# Substitutions in a minibinder for a Corynebacterium HEPN domain protein

The target was the SAV-6107-like HEPN domain-containing protein from Corynebacterium.

Target sequence: MSSVISATTGTVMGAASHHGQGTKRVGSFLSAAESLLASASAHLGEGKCDLALEDAYRAALRVAGAVNASSPVIARRKRLPTSAWDKLSLTGEVGKGWAVQFKRYSALRGRVASGIVEHPPRADVVALLDLAYAFYDDAVFGPDGAAVA

Starting minibinder: VEELIKFLEYLDPDSLKKLLKIFKEEYKKFKKETAGKNSLETRQKRFKFLRIIRKLRELIQAYERRQ

Computed backbone of the complex, before any changes:
Amino acid sequence: MSSVISATTGTVMGAASHHGQGTKRVGSFLSAAESLLASASAHLGEGKCDLALEDAYRAALRVAGAVNASSPVIARRKRLPTSAWDKLSLTGEVGKGWAVQFKRYSALRGRVASGIVEHPPRADVVALLDLAYAFYDDAVFGPDGAAVA
Amino acid sequence: VEELIKFLEYLDPDSLKKLLKIFKEEYKKFKKETAGKNSLETRQKRFKFLRIIRKLRELIQAYERRQ
Repeated sequence: MSSVISATTGTVMGAASHHGQGTKRVGSFLSAAESLLASASAHLGEGKCDLALEDAYRAALRVAGAVNASSPVIARRKRLPTSAWDKLSLTGEVGKGWAVQFKRYSALRGRVASGIVEHPPRADVVALLDLAYAFYDDAVFGPDGAAVA
Repeated sequence: VEELIKFLEYLDPDSLKKLLKIFKEEYKKFKKETAGKNSLETRQKRFKFLRIIRKLRELIQAYERRQ
């Protein structure tokens, strides 16, 4: 049987420290996402669909970072996948749903970044940007959005 | 929207809490009025509400941590 005194003291201090850092990281992720969403919208308005696509995808990654940083499931795991989408899938069924939708854009992003696709279709960029805005909405205002913000 | 966000930093916590309640209710109403409208324009308007709401929560939390 383990000593209660040692485990209790160490656990309380460690948990408080990590929680405080997680809160600051969530804010940083959401601020980055906001900047990327604004930039993506501006690029789309200028007809720069390649730049809009990249910024929209990166904004979604930042929102995922915020969700992952606030997740107790992620905080408890000793080993984590390196992919933000795989981490997001571990947070629950809602996170998995978002991850599946955004992963579908990974191939298009890769083709645009490599130059294979010089001009992604505007409709695909609009759909991705709309999806990224919806993800941000859910993270900030959804049923448990206050916990993420 | 950017001008309003900058002004929020000068407000006292009680004013911030009142504004948060107001903006949350207005956002809920806007979402009902635009239900089923999934245009990018509608999402961008929702985004403006959400930026204000997030800033208000941030400022309130910052004041509470200073206590």

All structures and outcomes described here were computed, and none was tested in the laboratory.

## Trial 1: E9K + F47L + R51I

With E9K + F47L + R51I, predicted affinity rose. Binder position 9, in helix 1, stayed out of lasting contact with the target. In helix 3, F47 had rested against target E34, L37, Y133 and Y136, and leucine kept these neighbours while adding A38. Isoleucine at 51 lay against target E34, as arginine had.

The binder also settled differently, with its L40 moving from target L129 and Y133 to S41 and its Q44 losing a hydrogen bond to S41. Leucine may have fitted the largely nonpolar patch better than a rigid ring, but no single substitution could be credited. All three were carried forward.

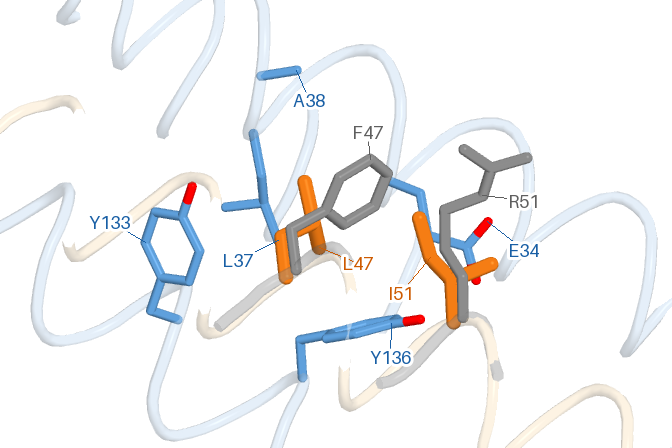
F47L and R51I near target E34, L37, A38, Y133 and Y136, with the old binder laid onto the new pose, old side chains in gray, new ones in orange and target residues in blue. These views use one predicted model apiece and draw its polar contacts as dashes; the text follows the consensus of the predictions, so the two can differ.

## Trial 2: E58M

E58M left predicted affinity essentially unchanged. The glutamate, in binder helix 3, had only grazed target G27, and methionine found no lasting partner. Binder R54 gained a hydrogen bond to target S31 without evident benefit. Position 58 seemed peripheral, and glutamate was retained.

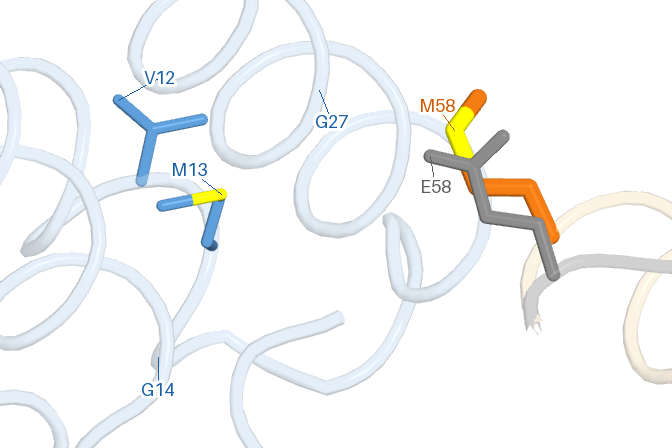
E58M with target V12, M13, G14 and G27.

## Trial 3: R54N

Predicted affinity fell sharply with R54N. From binder helix 3, arginine had lain against target L30 and formed a salt bridge with E34. Asparagine touched L30 and V140 but, being short and neutral, could not replace the ion pair. The binder moved, and its L47 also lost contact with E34. Arginine's reach and charge were probably both useful, and it was kept.

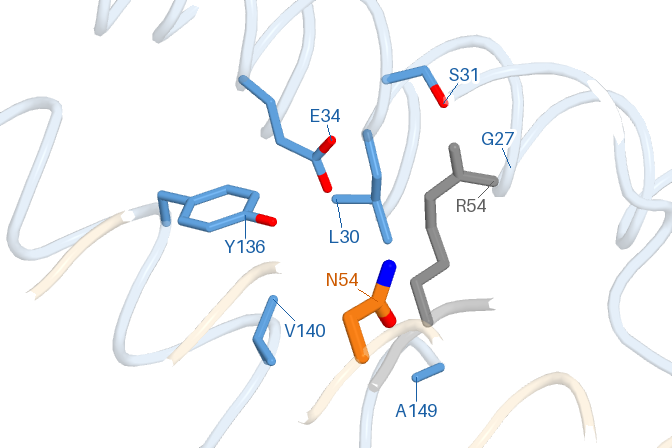
R54N with target L30, S31, E34, Y136 and V140.

## Trial 4: K31H

K31H lowered predicted affinity. The lysine, in binder helix 2, had formed a salt bridge with target D137, whereas histidine merely brushed D137 and A149. Histidine is shorter and mostly uncharged at neutral pH, making it a poor replacement beside a carboxylate. A new contact between binder L50 and target F141 did not compensate, and K31 stayed.

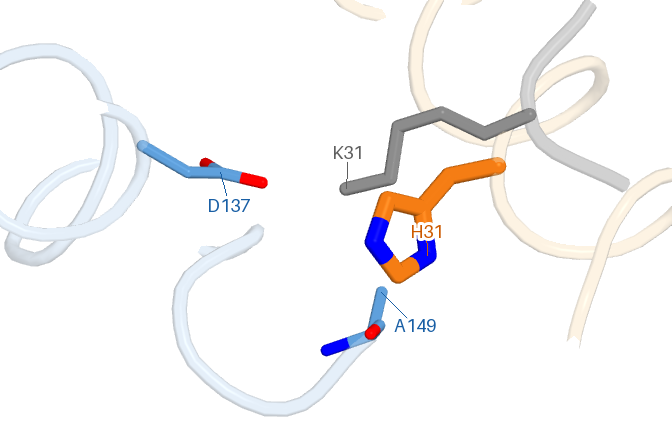
K31H with target D137 and A149.

## Trial 5: K24F

On making K24F, predicted affinity fell steeply. In binder helix 2, lysine had leaned on target F141. Phenylalanine kept that contact and extended to G145, A146 and A149. Binder L50 also reached F141, while K28 lost it. The contacts did not readily explain so large a fall, and showed that touching more of the target need not help. The substitution was discarded.

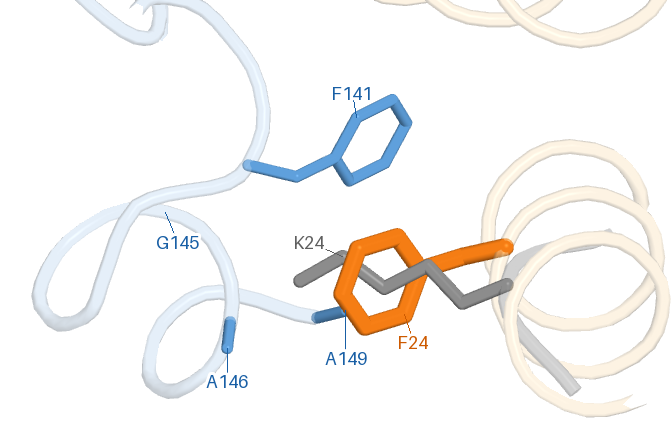
K24F with target F141, G145, A146 and A149.

## Trial 6: K31Y

Predicted affinity fell with K31Y. Tyrosine made only glancing contact with target D137 and A146, and the salt bridge from helix 2 to D137 disappeared. A new ion pair between binder K24 and target D144 did not make up for it. Since histidine and tyrosine had both removed the bridge at a cost, position 31 appeared to favor a positive charge. Lysine was retained.

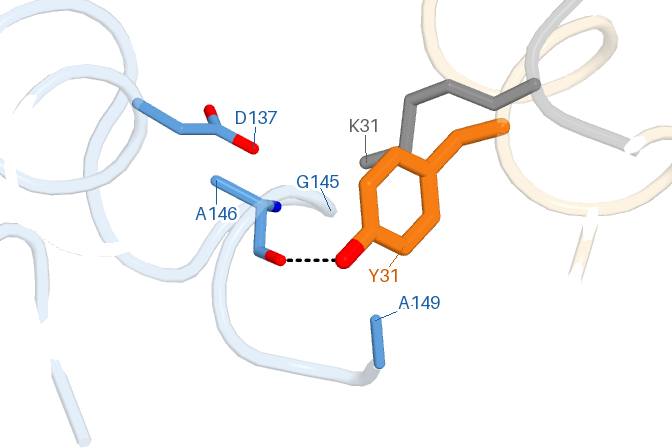
K31Y with target D137, G145, A146 and A149.

## Trial 7: L50E

L50E brought a fall in predicted affinity. The leucine, in binder helix 3, had nestled against target Y136, D137 and V140. Glutamate touched Y136 and F141 but placed a negative charge close to D137. The binder repositioned, its Y27 losing the hydrogen bond to D137 and its K24 leaving F141. Charge repulsion and the loss of a hydrophobic side chain were plausible causes, and L50 was kept.

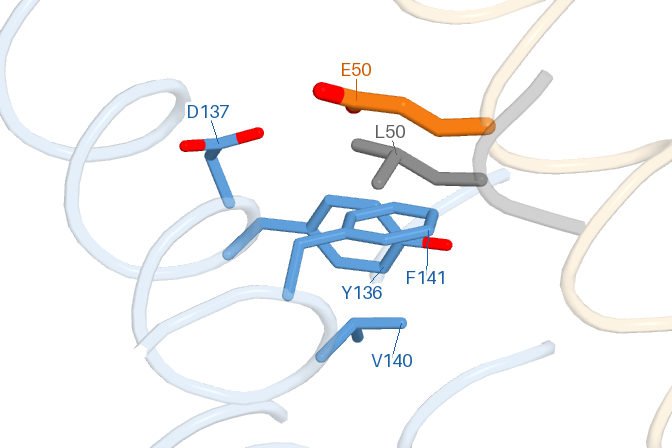
L50E with target Y136, D137, V140 and F141.

## Trial 8: Y27F

Y27F caused a large fall in predicted affinity. The tyrosine, in binder helix 2, had rested on target D137 and F141 and hydrogen-bonded to D137. Phenylalanine preserved the ring contacts but lacked the hydroxyl group. The hydrogen bond therefore seemed important in this design, and tyrosine stayed.

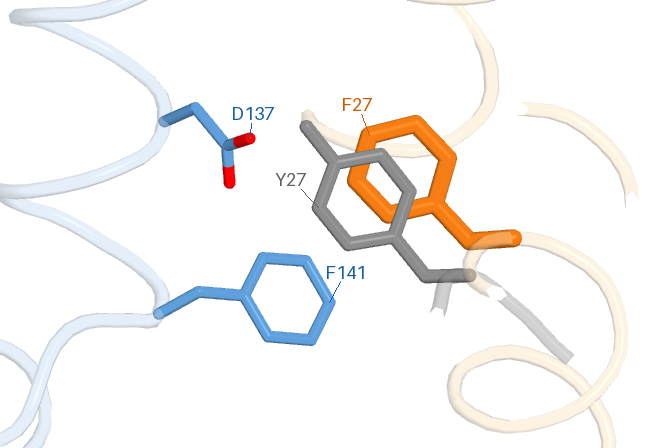
Y27F with target D137 and F141.

## Trial 9: Q61D

Predicted affinity hardly moved with Q61D. Glutamine, late in binder helix 3, had touched target M13, near the start of that chain, and the shorter aspartate made no lasting contact. The M13 contact apparently contributed little. The best design so far kept Q61.

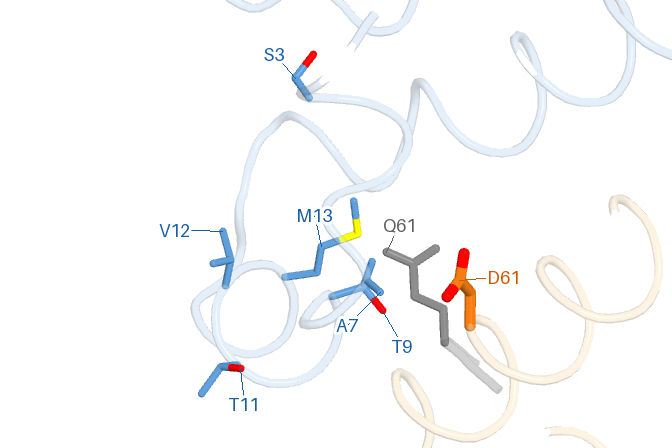
Q61D with target T9, T11, V12 and M13.

## Trial 10: L59T

L59T made no appreciable difference to predicted affinity. Neither leucine nor threonine at this helix 3 position of the binder engaged the target, so a smaller, more polar side chain had no interface contact to disturb. The substitution was not adopted.

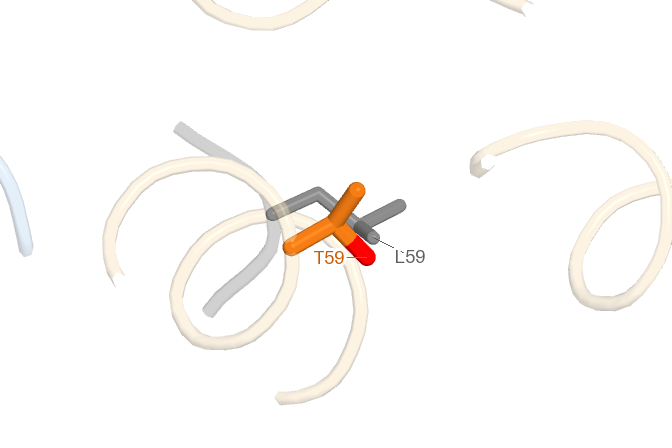
L59T, with no target residue near enough to be drawn.

## Trial 11: I53E

With I53E, predicted affinity fell heavily. Isoleucine in binder helix 3 had sat against target F141. The glutamate variant could not be placed reliably on the target, so its contacts could not be interpreted. A likely reason was the cost of shielding a carboxylate from water beside a nonpolar ring. The variant was set aside.

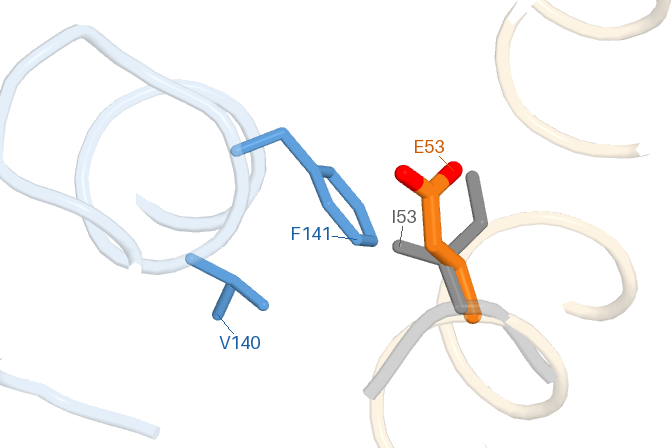
I53E with target V140 and F141.

## Trial 12: L50I

Predicted affinity fell markedly with L50I. Isoleucine kept leucine's contacts with target Y136, D137 and V140 and added F141, but binder K24 and K28 both lost touch with F141. Isoleucine branches nearer the backbone, which may have disturbed the fit between helices 2 and 3 and the target. Together with L50E, this suggested that position 50 depended on shape as well as hydrophobicity. Leucine remained.

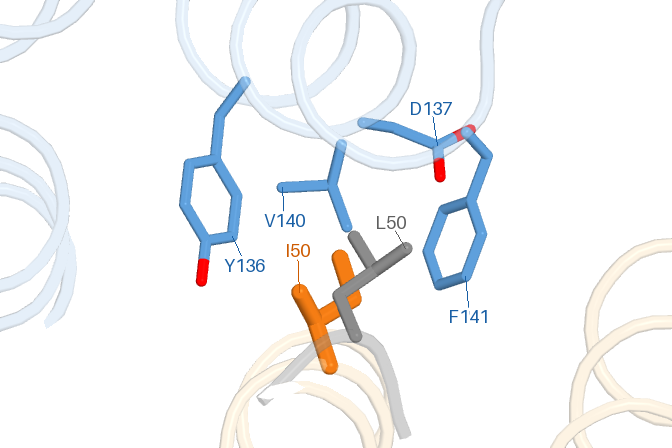
L50I with target Y136, D137, V140 and F141.

## Trial 13: K28V

K28V held predicted affinity about level. Lysine and valine at this position in binder helix 2 both lay against target F141. The contact probably needed only some hydrocarbon surface, which either side chain could supply. With nothing gained, K28 was retained.

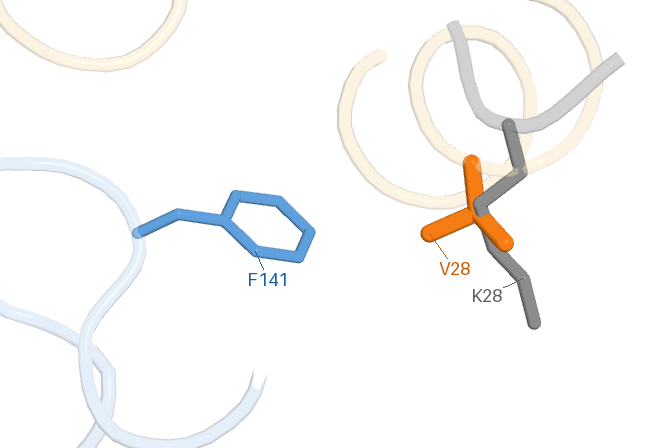
K28V with target F141.

## Trial 14: I53M

Predicted affinity rose substantially with I53M. Methionine rested against target F141, as isoleucine had, but the surrounding contacts changed. In binder helix 3, R46 gained a contact with target Y133 and a salt bridge to D137, and L50 also reached Y133. In helix 2, K24, Y27 and K28 all lost contact with F141.

Methionine is nonpolar, flexible and unbranched, and its sulfur interacts well with aromatic rings. It may have accommodated F141 in a way that seated helix 3 more closely, a reading consistent with the poor result for charged glutamate here. I53M was carried forward.

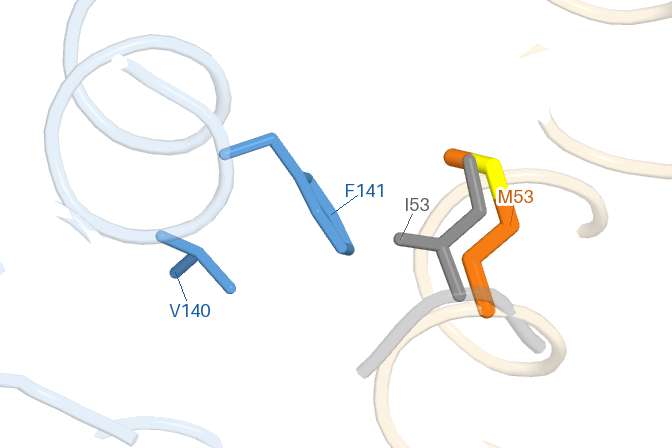
I53M with target V140 and F141.

## Trial 15: N38S + L50R + Q61L

N38S + L50R + Q61L made predicted affinity fall sharply. Binder N38, in the loop before helix 3, had skimmed target V126 and D130, and Q61 had skimmed A146 and A149. Neither replacement held a contact. At position 50, arginine kept target Y133 and Y136, lost F141 and formed a salt bridge with D137.

Meanwhile, binder R46 lost both its own bridge to D137 and its contact with Y133, and R43 lost a backbone hydrogen bond with Y133. The new arginine may have competed with R46, although its effect was not isolated. None of the three was kept.

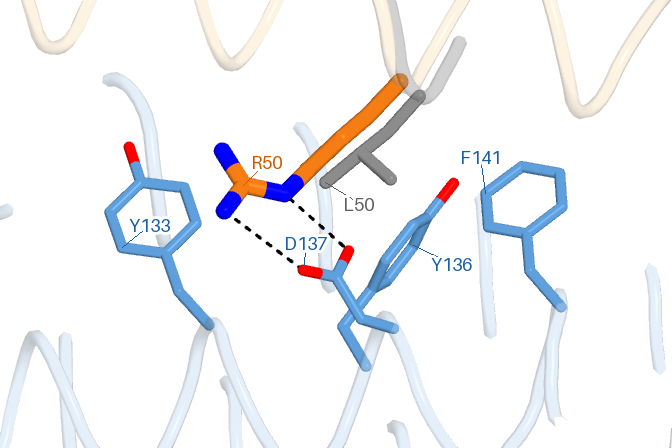
L50R with target Y133, Y136, D137 and F141.

## Trial 16: L47N

A large fall in predicted affinity followed L47N. From binder helix 3, leucine had covered target E34, L37, A38 and Y133, whereas asparagine only brushed A38 and Y133. Binder Y27 and R46 also lost their polar bonds to target D137, and R54 left V140. A small polar amide probably filled this largely nonpolar patch poorly, loosening neighbouring interactions. L47 was retained.

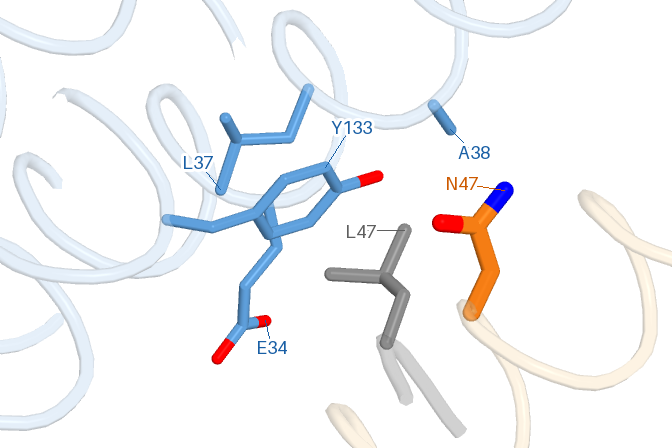
L47N with target E34, L37, A38 and Y133.

## Trial 17: R43Y

R43Y raised predicted affinity. Early in binder helix 3, arginine had contacted target S41, L129 and Y133, with a salt bridge to D130 and a backbone hydrogen bond with Y133. Tyrosine kept this arrangement but replaced the salt bridge with a hydrogen bond to D130. Binder N38 also gained a hydrogen bond to target R122.

The ring may have offered a firmer surface for L129 and Y133 while its hydroxyl still satisfied D130. R43Y joined the best design so far.

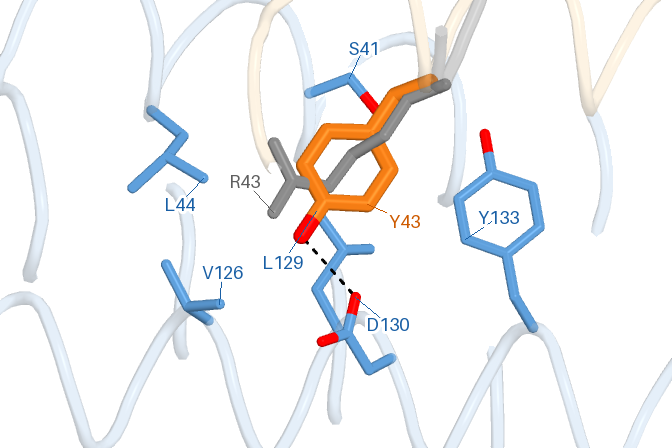
R43Y with target S41, L129, D130 and Y133.

## Trial 18: R57Q

Predicted affinity stayed about the same with R57Q. The arginine, in binder helix 3, had touched target V140 and hydrogen-bonded to the backbone of V140 and G145. Glutamine kept the bond to V140, lost that to G145 and lay against F141. A neutral hydrogen-bond donor thus seemed sufficient, but it offered no gain and R57 stayed.

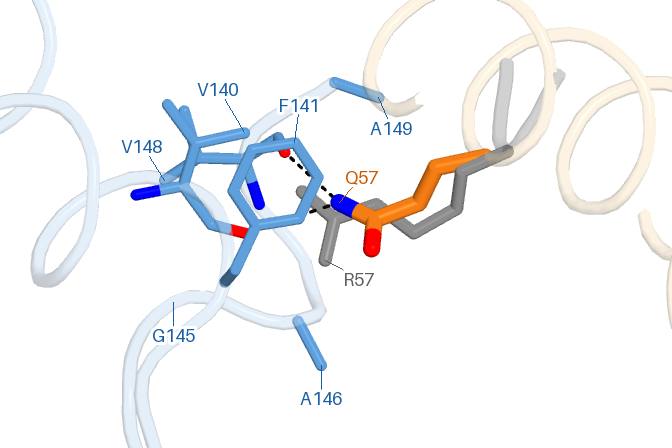
R57Q with target V140, F141 and G145.

## Trial 19: Y27F

Y27F, now tested alongside M53 and Y43, left predicted affinity little changed. Phenylalanine lost the hydrogen bond to target D137 and only grazed that residue. Binder R46 lost its salt bridge to D137, while L50 gained a contact there.

The contacts did not fully explain the contrast with trial 8. Position 27 had left target F141 after I53M, so the interface may have come to rely less on this part of helix 2. Tyrosine was retained.

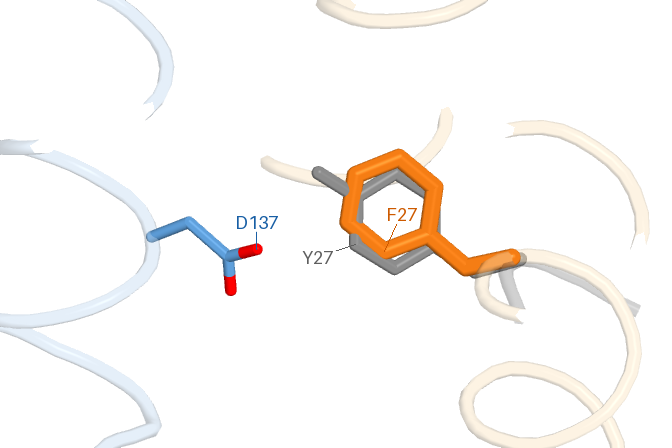
Y27F with target D137.

## The final design

The best design overall came from trial 17 and carried E9K + R43Y + F47L + R51I + I53M. Its predicted affinity was far higher than that of the starting design, and its interface was modelled with confidence.

Final sequence: VEELIKFLKYLDPDSLKKLLKIFKEEYKKFKKETAGKNSLETYQKRLKFLIIMRKLRELIQAYERRQ

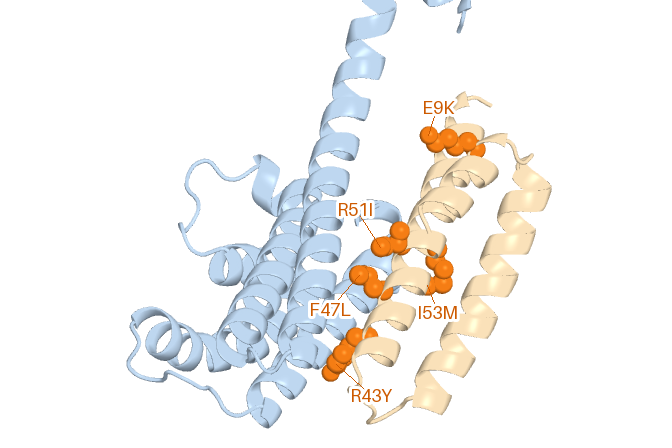
The final complex, with the target in pale blue, the binder in pale orange and side chains that differ from the start as orange spheres.

## What this target wants from a binder

The predictions favored a binder whose helix 3 laid well-fitting nonpolar side chains along the target's helices: leucine at 47 against target L37, A38 and Y133, leucine at 50 against Y133, Y136 and F141, and methionine at 53 against F141. Tyrosine was preferred to arginine at 43, where it combined ring contacts with a hydrogen bond to target D130.

Around this core, they favored partners for the target's acidic residues: binder R54 for E34 and K31 for D137, which R46 also engaged. The hydroxyl of binder Y27 mattered greatly in one background and little in another. Binder positions 28, 57, 58, 59 and 61 tolerated the single substitutions tried.

The predictions argued against glutamate at binder positions 50 or 53, isoleucine at 50, asparagine at 47 or 54, phenylalanine at 24, and histidine or tyrosine in place of K31.